Nanobody variants against a membrane-anchored ubiquitin-fold protein

The target was a membrane-anchored ubiquitin-fold protein from Pentapetalae.

Target sequence: MAAEELIEVKFRLADGTDIGPSKYSSVTTVGSLKEKIVSQWPKDKENGPKSINDLKLINAGKILENNKTLAESRSPVSEIPGGAITMLVVVRPPTADKNSEKLQDGERKKSGCSCTIL

Starting nanobody, numbered sequentially along the chain: ELQLVESGGGLVQAGGSLTVSCAASGRPLSTYFAGWSRQAPGKERELVAGIDTDGDTLYADSVKGRFTISRDNAKNTLYLQMNSLKPEDTAMYYCAAYVQPYDPGNSRDIYSYWGQGTQVTVSG

Structure prediction before any mutation:
């Protein structure tokens, strides 16, 4: 039986800044990674995600599913030797004002930090 | 170098349908997470649909059930079929492809490729 090795992951935001890197067990779920992103969103950035439903993680060009583990979400062919796994964070637009009501409100205060790439 | 060119925008009546296209050249679009974003007057650009390298898709809740993203790998072209269009769908629609950095010594490089946009206007 091999001890579970920790996997170093960092999360790249649209503006090129990172959350992490930090180490996670291979059985950590994508949903748990998203919870870390929400809780560690930089305080100097406005309009961060309010819940895991407000963001998607992309690794090696693939959209990750909340119930998959880190081990299931790796792509060894795209991993950088000796480096952390870098996942792209896509903050999707809030859905607070659609016809279905929601208690956890996803409203953005001001402009969302949509990927303002120009 | 990947180049993206959108087309197919125009004026359409509410309740109507429209397909916009994004022709890619230089590199296979299928190797990227690719998608459509839109920017309405006075609003921030928002992702409305994306498709990953395996063909799995995501949609903004505001368009789910009405819009369909697809990719034709042989033509290196991304499509957005828009049905049941509403005036609030009026926006400039942009095709984009997202690059993940491969260089461990250059952790600040993030590249995205964007087209110039195609205008969709929904009246009524």
């Amino acid at each position: 039986m091999a001890a579970e090795e920790l996997i170093e992951v960092k999360f790249r935001l649209a503006d090129g800044t990172d959350i992490g890197p930090s180490k996670y067990s291979s059985v950590t779920t994508v949903g748990s990674l998203k919870e870390k992103i929400v809780s560690q969103w930089p305080k100097d950035k406005e309009n961060g995600p309010k819940s895991i439903n407000d963001l998607k993680l992309i690794n090696a060009g693939k959209i990750l599913e909340n119930n998959k583990t880190l081990a299931e979400s790796r792509s060894p062919v795209s991993e950088i030797p000796g480096g952390a796994i870098t996942m792209l964070v896509v903050v999707r637009p809030p859905t607070a004002d659609k016809n279905s009501e929601k208690l956890q409100d996803g409203e953005r205060k001001k402009s969302g930090c949509s990927c303002t790439i120009l | 170098e990947l180049q993206l060119v959108e087309s197919g925008g125009g004026l359409v009546q509410a309740g109507g349908s429209l397909t916009v296209s994004c022709a890619a050249s230089g590199r296979p679009l299928s190797t990227y997470f690719a998608g459509w974003s839109r920017q309405a007057p006075g609003k921030e650009r928002e992702l409305v649909a994306g498709i990953d390298t395996d063909g799995d898709t995501l949609y903004a809740d505001s368009v789910k059930g009405r819009f369909t993203i697809s990719r034709d790998n042989a033509k290196n072209t991304l499509y957005l079929q828009m049905n049941s269009l509403k005036p609030e769908d009026t926006a400039m629609y942009y095709c984009a492809a997202y690059v993940q950095p491969y260089d461990p010594g250059n952790s600040r490089d993030i590249y995205s490729y964007w087209g110039q946009g195609t205008q969709v206007t929904v009246s009524g």

All structures and binding outcomes here were computed by a model, and none was measured in an experiment.

The first round made the swap R108S in the binder's CDR3 and gave a better predicted binder. Arg108 had only grazed target Gly16, and serine lay lightly against target Arg12 and Gly16 in a shifted pose. Such faint contacts did not explain the gain. This variant became the running best.

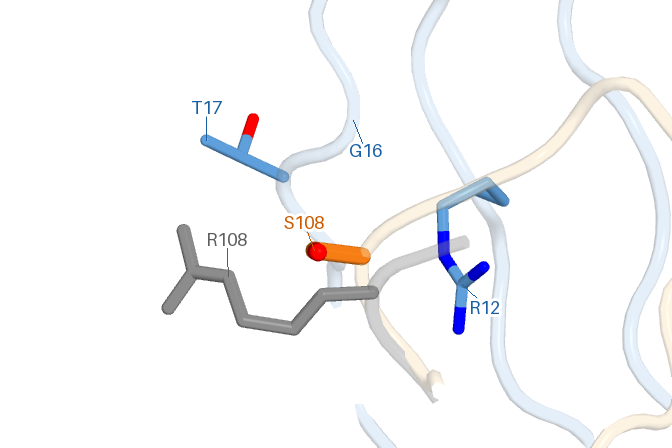
R108S near target Arg12, Gly16 and Thr17, with the old side chain in gray, the new one in orange and target residues in blue. The close-ups each come from a single predicted structure, whose polar contacts are dashed; the description keeps to bonds found in a majority of the models.

With T53G in CDR2, the design was far less likely to bind, by the model. Thr53 had rested against target Gly61 and shared a backbone-to-backbone hydrogen bond with it, whereas the variant could not be placed with confidence. Glycine retains the backbone groups for that bond, so lost packing or a more flexible loop was the likelier cause. Threonine stayed.

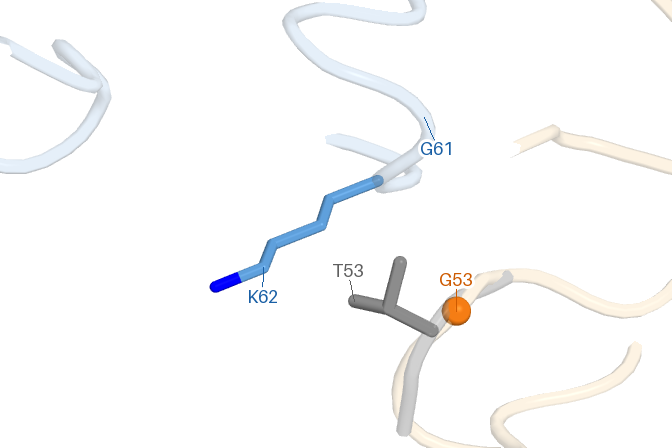
T53G beside target Gly61 and Lys62.

Y111F, in CDR3, left predicted binding about the same. The pose moved, but neither ring kept a steady hold on the target, which suggested that the tyrosine hydroxyl contributed little. The swap was not kept.

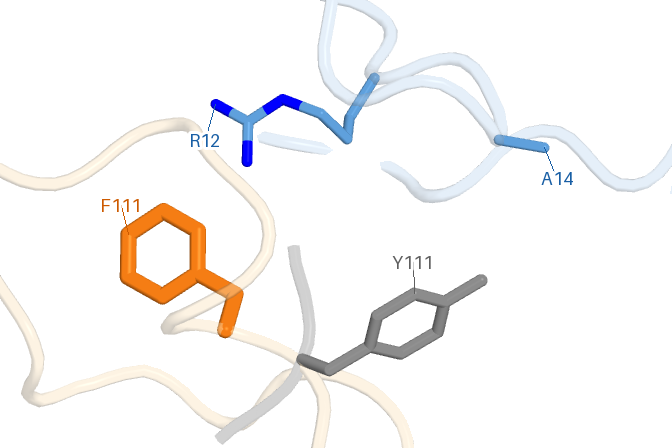
Y111F with target Arg12 and Ala14.

The next round, D52E/Y102F, changed CDR2 and CDR3 together and was expected to hurt greatly. Asp52 had lain against target Lys62 and Ile63, hydrogen bonding to the latter's backbone, while binder Tyr102 had leaned on target Ile80. The model found no reliable arrangement for the variant, and it was dropped. The longer glutamate may have fitted poorly so near the target backbone, although the two swaps were not separated.

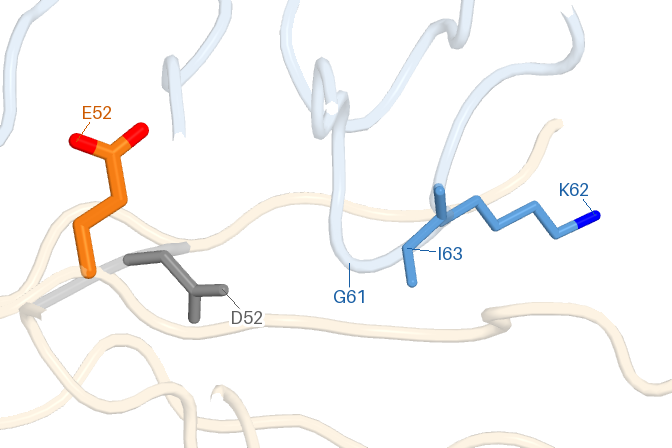
D52E beside target Gly61, Lys62 and Ile63.

Y102H in CDR3 gave a design about as likely to bind, by the model, as the running best. Histidine settled against target Ser78 where tyrosine had met Ile80, and in the altered pose binder Ile110 left target Ala14. This target loop appeared to accept either ring, and tyrosine was retained.

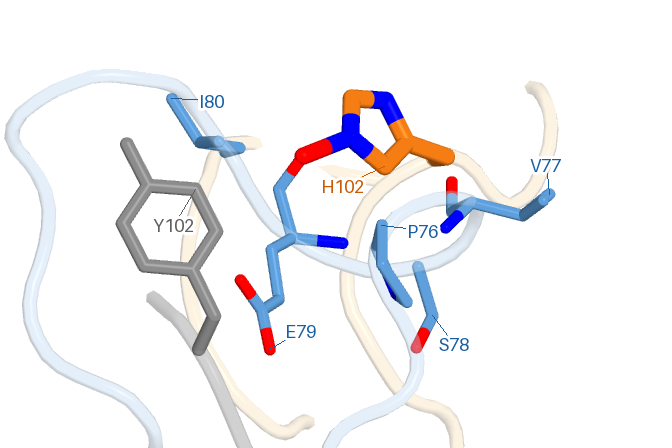
Y102H along target Pro76 to Ile80, with the old binder laid onto the new pose.

In CDR2, T53V was expected neither to help nor to hurt. Valine preserved the backbone hydrogen bond and packing with target Gly61 and also reached Lys62, while the pose shifted and binder Ile110 lost target Ala14. Valine is branched like threonine but has no hydroxyl, so, set beside glycine, it implied that shape mattered here more than polarity. The running best stood.

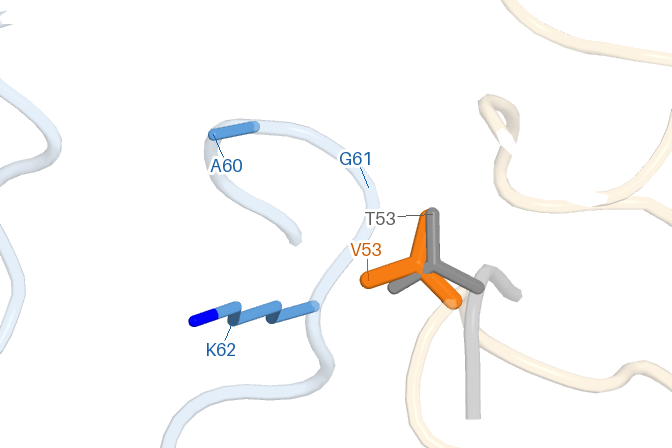
T53V with target Ala60, Gly61 and Lys62.

D52M, also in CDR2, produced a far poorer predicted binder and was set aside. Aspartate's contacts with target Lys62 and Ile63 gave way to a complex too uncertain to interpret. Methionine is longer and lacks the carboxylate, which suggested that extra hydrophobic bulk was no substitute for a compact polar group here.

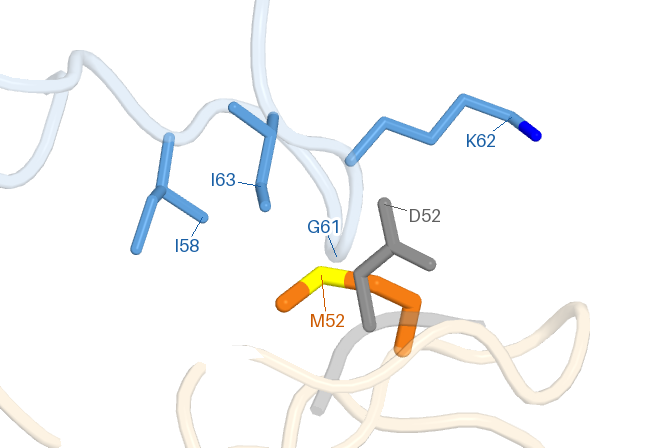
D52M among target Ile58, Gly61, Lys62 and Ile63.

The CDR2 variant D54W was expected to be a much weaker binder. Asp54 had formed a salt bridge with target Lys62, and with tryptophan no dependable pose emerged. Loss of the charge pair, the bulk of the indole, or both could have been responsible. Aspartate remained.

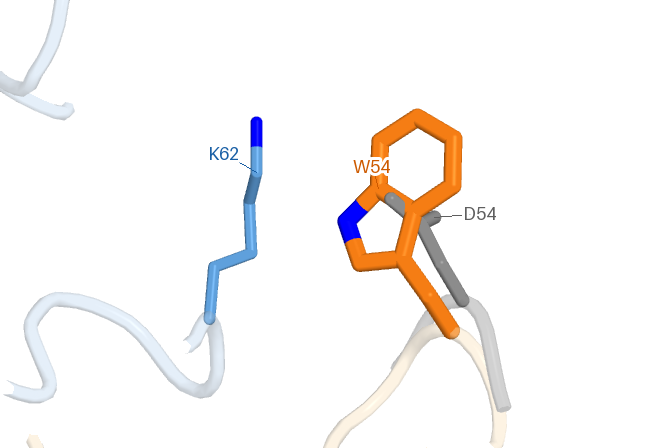
D54W beside target Lys62.

Back in CDR3, S108K made little difference to predicted binding and was not adopted. Serine had brushed target Arg12 and Gly16, while lysine found no lasting partner. As the pose changed, binder Tyr111 met target Arg12, binder Asp54 lost its salt bridge to target Lys62, and binder Ile110 left target Ala14 and Leu88. Since lysine was tolerated, length or positive charge alone seemed unlikely to explain arginine's poorer showing.

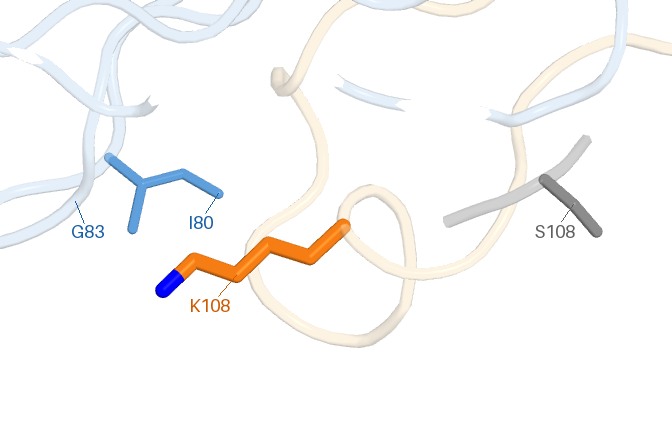
S108K near target Ile80 and Gly83, with the old binder laid onto the new pose.

D56S in CDR2 made binding far less likely, by the model, and was discarded. Asp56 had only skimmed target Ile63, yet the variant had no well-defined placement. That slight contact did not account for so large an effect; the aspartate may have supported the loop's shape or supplied useful negative charge.

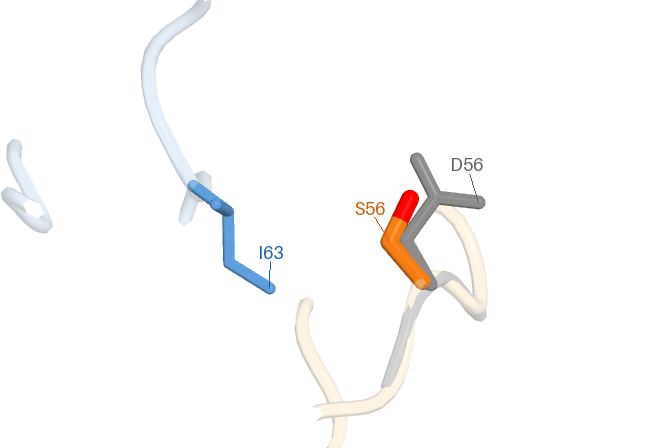
D56S near target Ile63, with the variant laid onto the earlier design's pose.

The CDR3 pair Y98W/Y111K was expected to give a stronger binder. Tryptophan sat against target Leu88 as tyrosine had, and position 111 still had no steady partner. In the new pose, binder Asp109 gained a salt bridge with target Lys10 and a hydrogen bond to target Thr86, which binder Ile110 now also touched. The binder's Pro101, Tyr102 and Ile110 lost their packing against target Thr86, Ile80 and Ala14, respectively. A broader ring may have covered the leucine better, but neither swap could be credited alone. Both entered the running best.

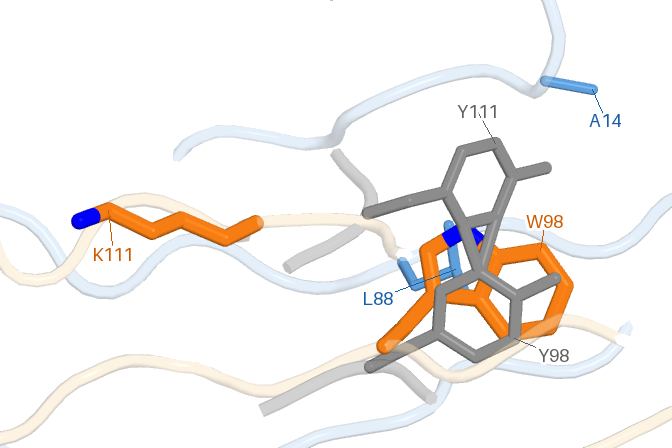
Y98W/Y111K with target Ala14 and Leu88.

P101E, in the same loop, gave a better predicted binder and was carried forward. Proline had made only glancing contact with target Ser78, and glutamate made none that persisted. The pose shifted so that binder Tyr102 moved from target Ser78 back to Ile80, while binder Gln100 lost hydrogen bonds to target Asn59 and the Thr86 backbone. Removing proline's constraint may have let CDR3 settle differently, though the contacts gave no clear explanation.

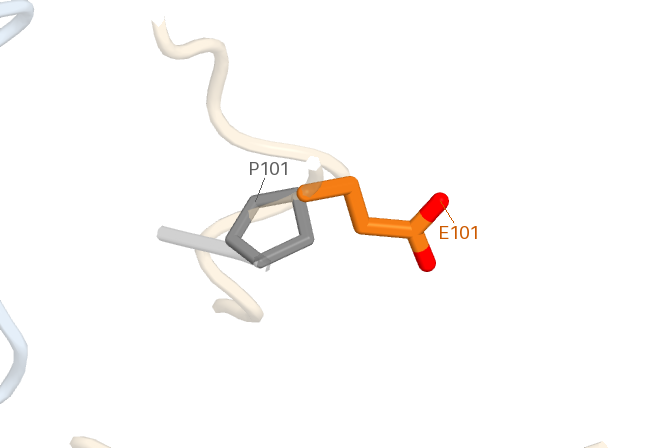
P101E, with no target residue close enough to be drawn.

With D52G in CDR2, predicted binding was essentially unchanged. Glycine only grazed target Gly61 and Ile63, giving up aspartate's packing and its hydrogen bond to the Ile63 backbone, while binder Gln100 regained its bond to the target Thr86 backbone in a shifted pose. Aspartate's hydrogen bond thus appeared dispensable, and limited room became a better explanation for the earlier results at this position. The running best kept Asp52.

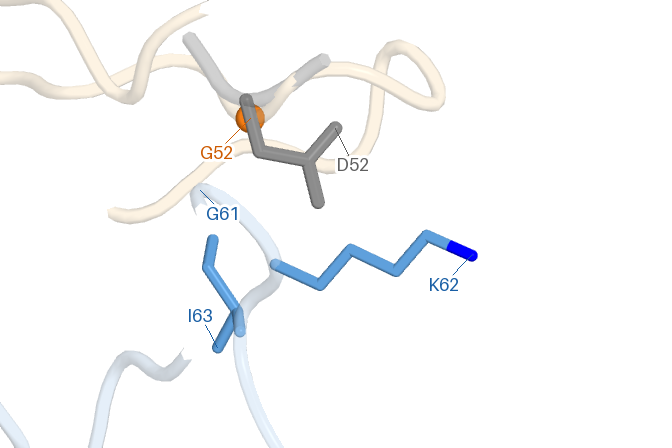
D52G beside target Gly61, Lys62 and Ile63.

L58Y/D109Q, spanning CDR2 and CDR3, was expected to hurt. Leu58 had packed against target Lys56 and Ile63; in the altered pose, tyrosine kept Lys56 but exchanged Ile63 for Val90. Binder Asp109 had by then been paired with target Arg12, a salt bridge that neutral glutamine replaced with a faint touch on target Thr86. Binder Gln100 recovered its bond to the Thr86 backbone. Either lost contact could have caused the decline, and neither swap was kept.

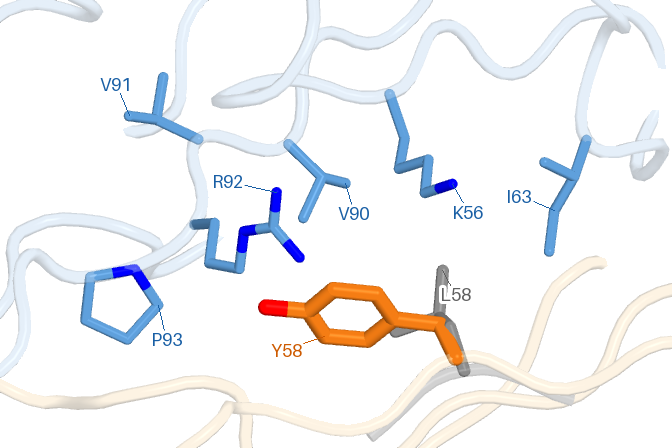
L58Y with target Lys56, Ile63 and Val90 to Pro93.

The round with D52L in CDR2 yielded a much poorer predicted binder. Where aspartate had fitted against target Lys62 and Ile63, leucine left the model without a trustworthy complex. Leucine branches like aspartate but is bulkier and nonpolar. With glycine tolerated, crowding again seemed the likeliest cause, and the swap was dropped.

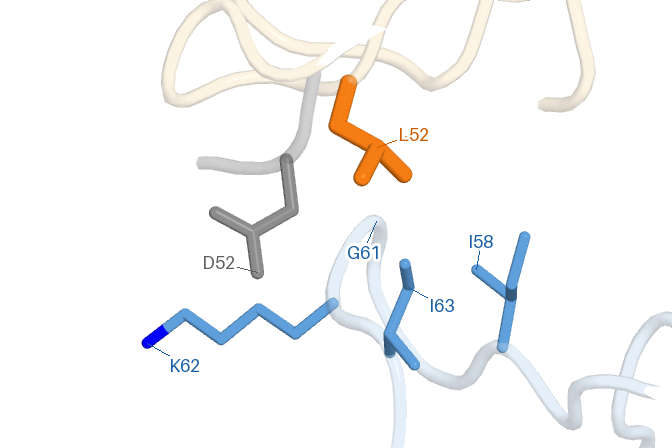
D52L among target Ile58, Gly61, Lys62 and Ile63.

In CDR1, Y32T/F33M made the design less likely to bind, by the model. Either residue at position 32 merely brushed target Gly61. Phe33 had spanned target Ile58, Gly61, Ile63 and Leu88, and methionine reached all but Leu88. The shifted pose added packing between binder Asp54 and target Lys62 and a bond from binder Gln100 to the target Thr86 backbone. The flat ring probably covered this hydrophobic patch better, although Y32T may have contributed. Both swaps were left behind.

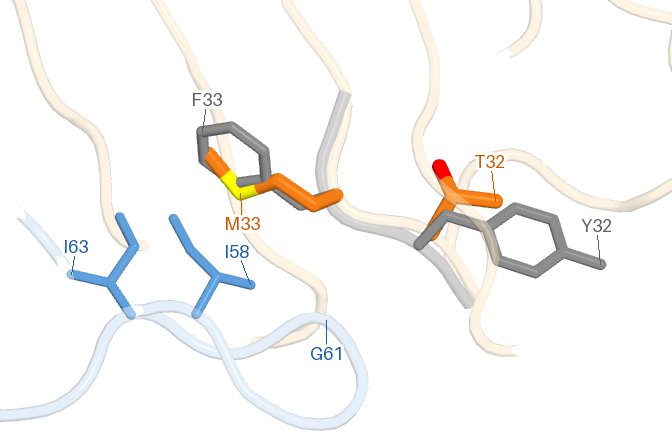
Y32T/F33M with target Ile58, Gly61 and Ile63, the old binder laid onto the new pose.

Q100H/N106L in CDR3 was predicted to bind about as well as the running best, which stood. Gln100 had lightly touched target Ala60, Ser78 and Thr86, whereas histidine pressed against Ala60 and hydrogen bonded to the Thr86 backbone. Binder position 106 traded a marginal contact with target Ala84 for one with Ile80. The closer contacts brought no evident net benefit.

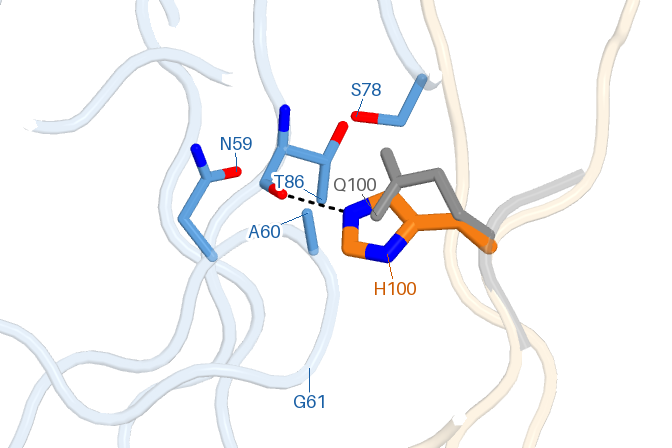
Q100H among target Asn59, Ala60, Gly61, Ser78 and Thr86.

S107Y, also in CDR3, had no appreciable effect on expected binding and was not retained. Serine had skirted target Ile80 and Ala84, and tyrosine only grazed Ile80, while the pose moved and binder Gln100 bonded to the target Thr86 backbone. The position seemed to lie at the rim, with room for a ring but little for it to grip.

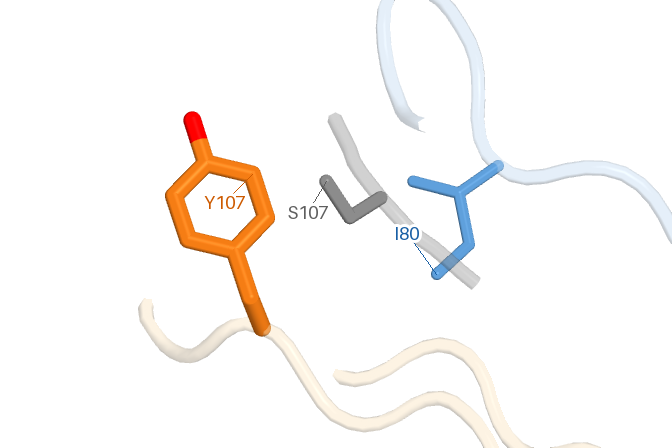
S107Y near target Ile80, with the old binder laid onto the new pose.

The best design of the series carried Y98W/P101E/R108S/Y111K. It was a far better predicted binder than the start, and its interface was modelled with moderate confidence.

Final sequence: ELQLVESGGGLVQAGGSLTVSCAASGRPLSTYFAGWSRQAPGKERELVAGIDTDGDTLYADSVKGRFTISRDNAKNTLYLQMNSLKPEDTAMYYCAAWVQEYDPGNSSDIKSYWGQGTQVTVSG

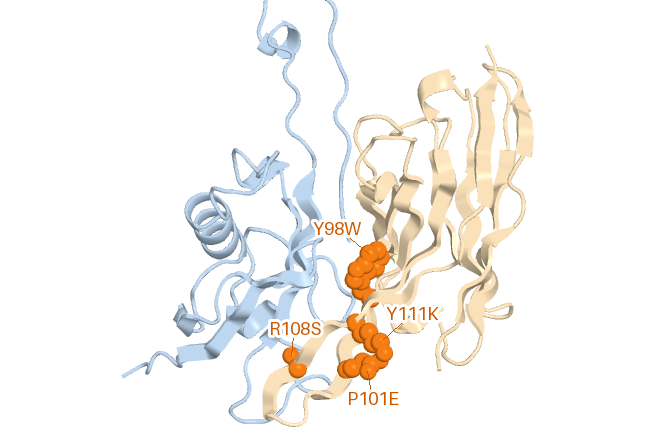
The whole final complex, with the target in pale blue, the binder in pale orange and the side chains that differ from the start as orange spheres.

The predictions favored hydrophobic cover for the target's strands. Binder Phe33 lay over target Ile58, Leu88 and the adjoining Gly61 and Ile63, and binder Trp98 met target Leu88. Binder Leu58 rested on target Lys56 and Ile63, and binder Ile110 on target Thr86 to Leu88. Acidic side chains complemented the target's basic ones, with binder Asp109 pairing with target Arg12. The framework's Asp61 and Leu47, neither of which was varied, met target Arg92 and Val90, respectively.

Against the target loop from Gly61 to Ile63, the predictions favored a CDR2 with aspartate or glycine at 52, a small branched residue at 53, and aspartates left in place at 54 and 56. In CDR3 they favored glutamate over proline at 101 and serine over arginine at 108, where serine ultimately hydrogen bonded to target Ala84 and Thr86. The changes most to avoid were bulk at 52, glycine at 53, tryptophan at 54 and serine at 56, followed by the paired swaps that removed Phe33 with Tyr32, or Leu58 with Asp109.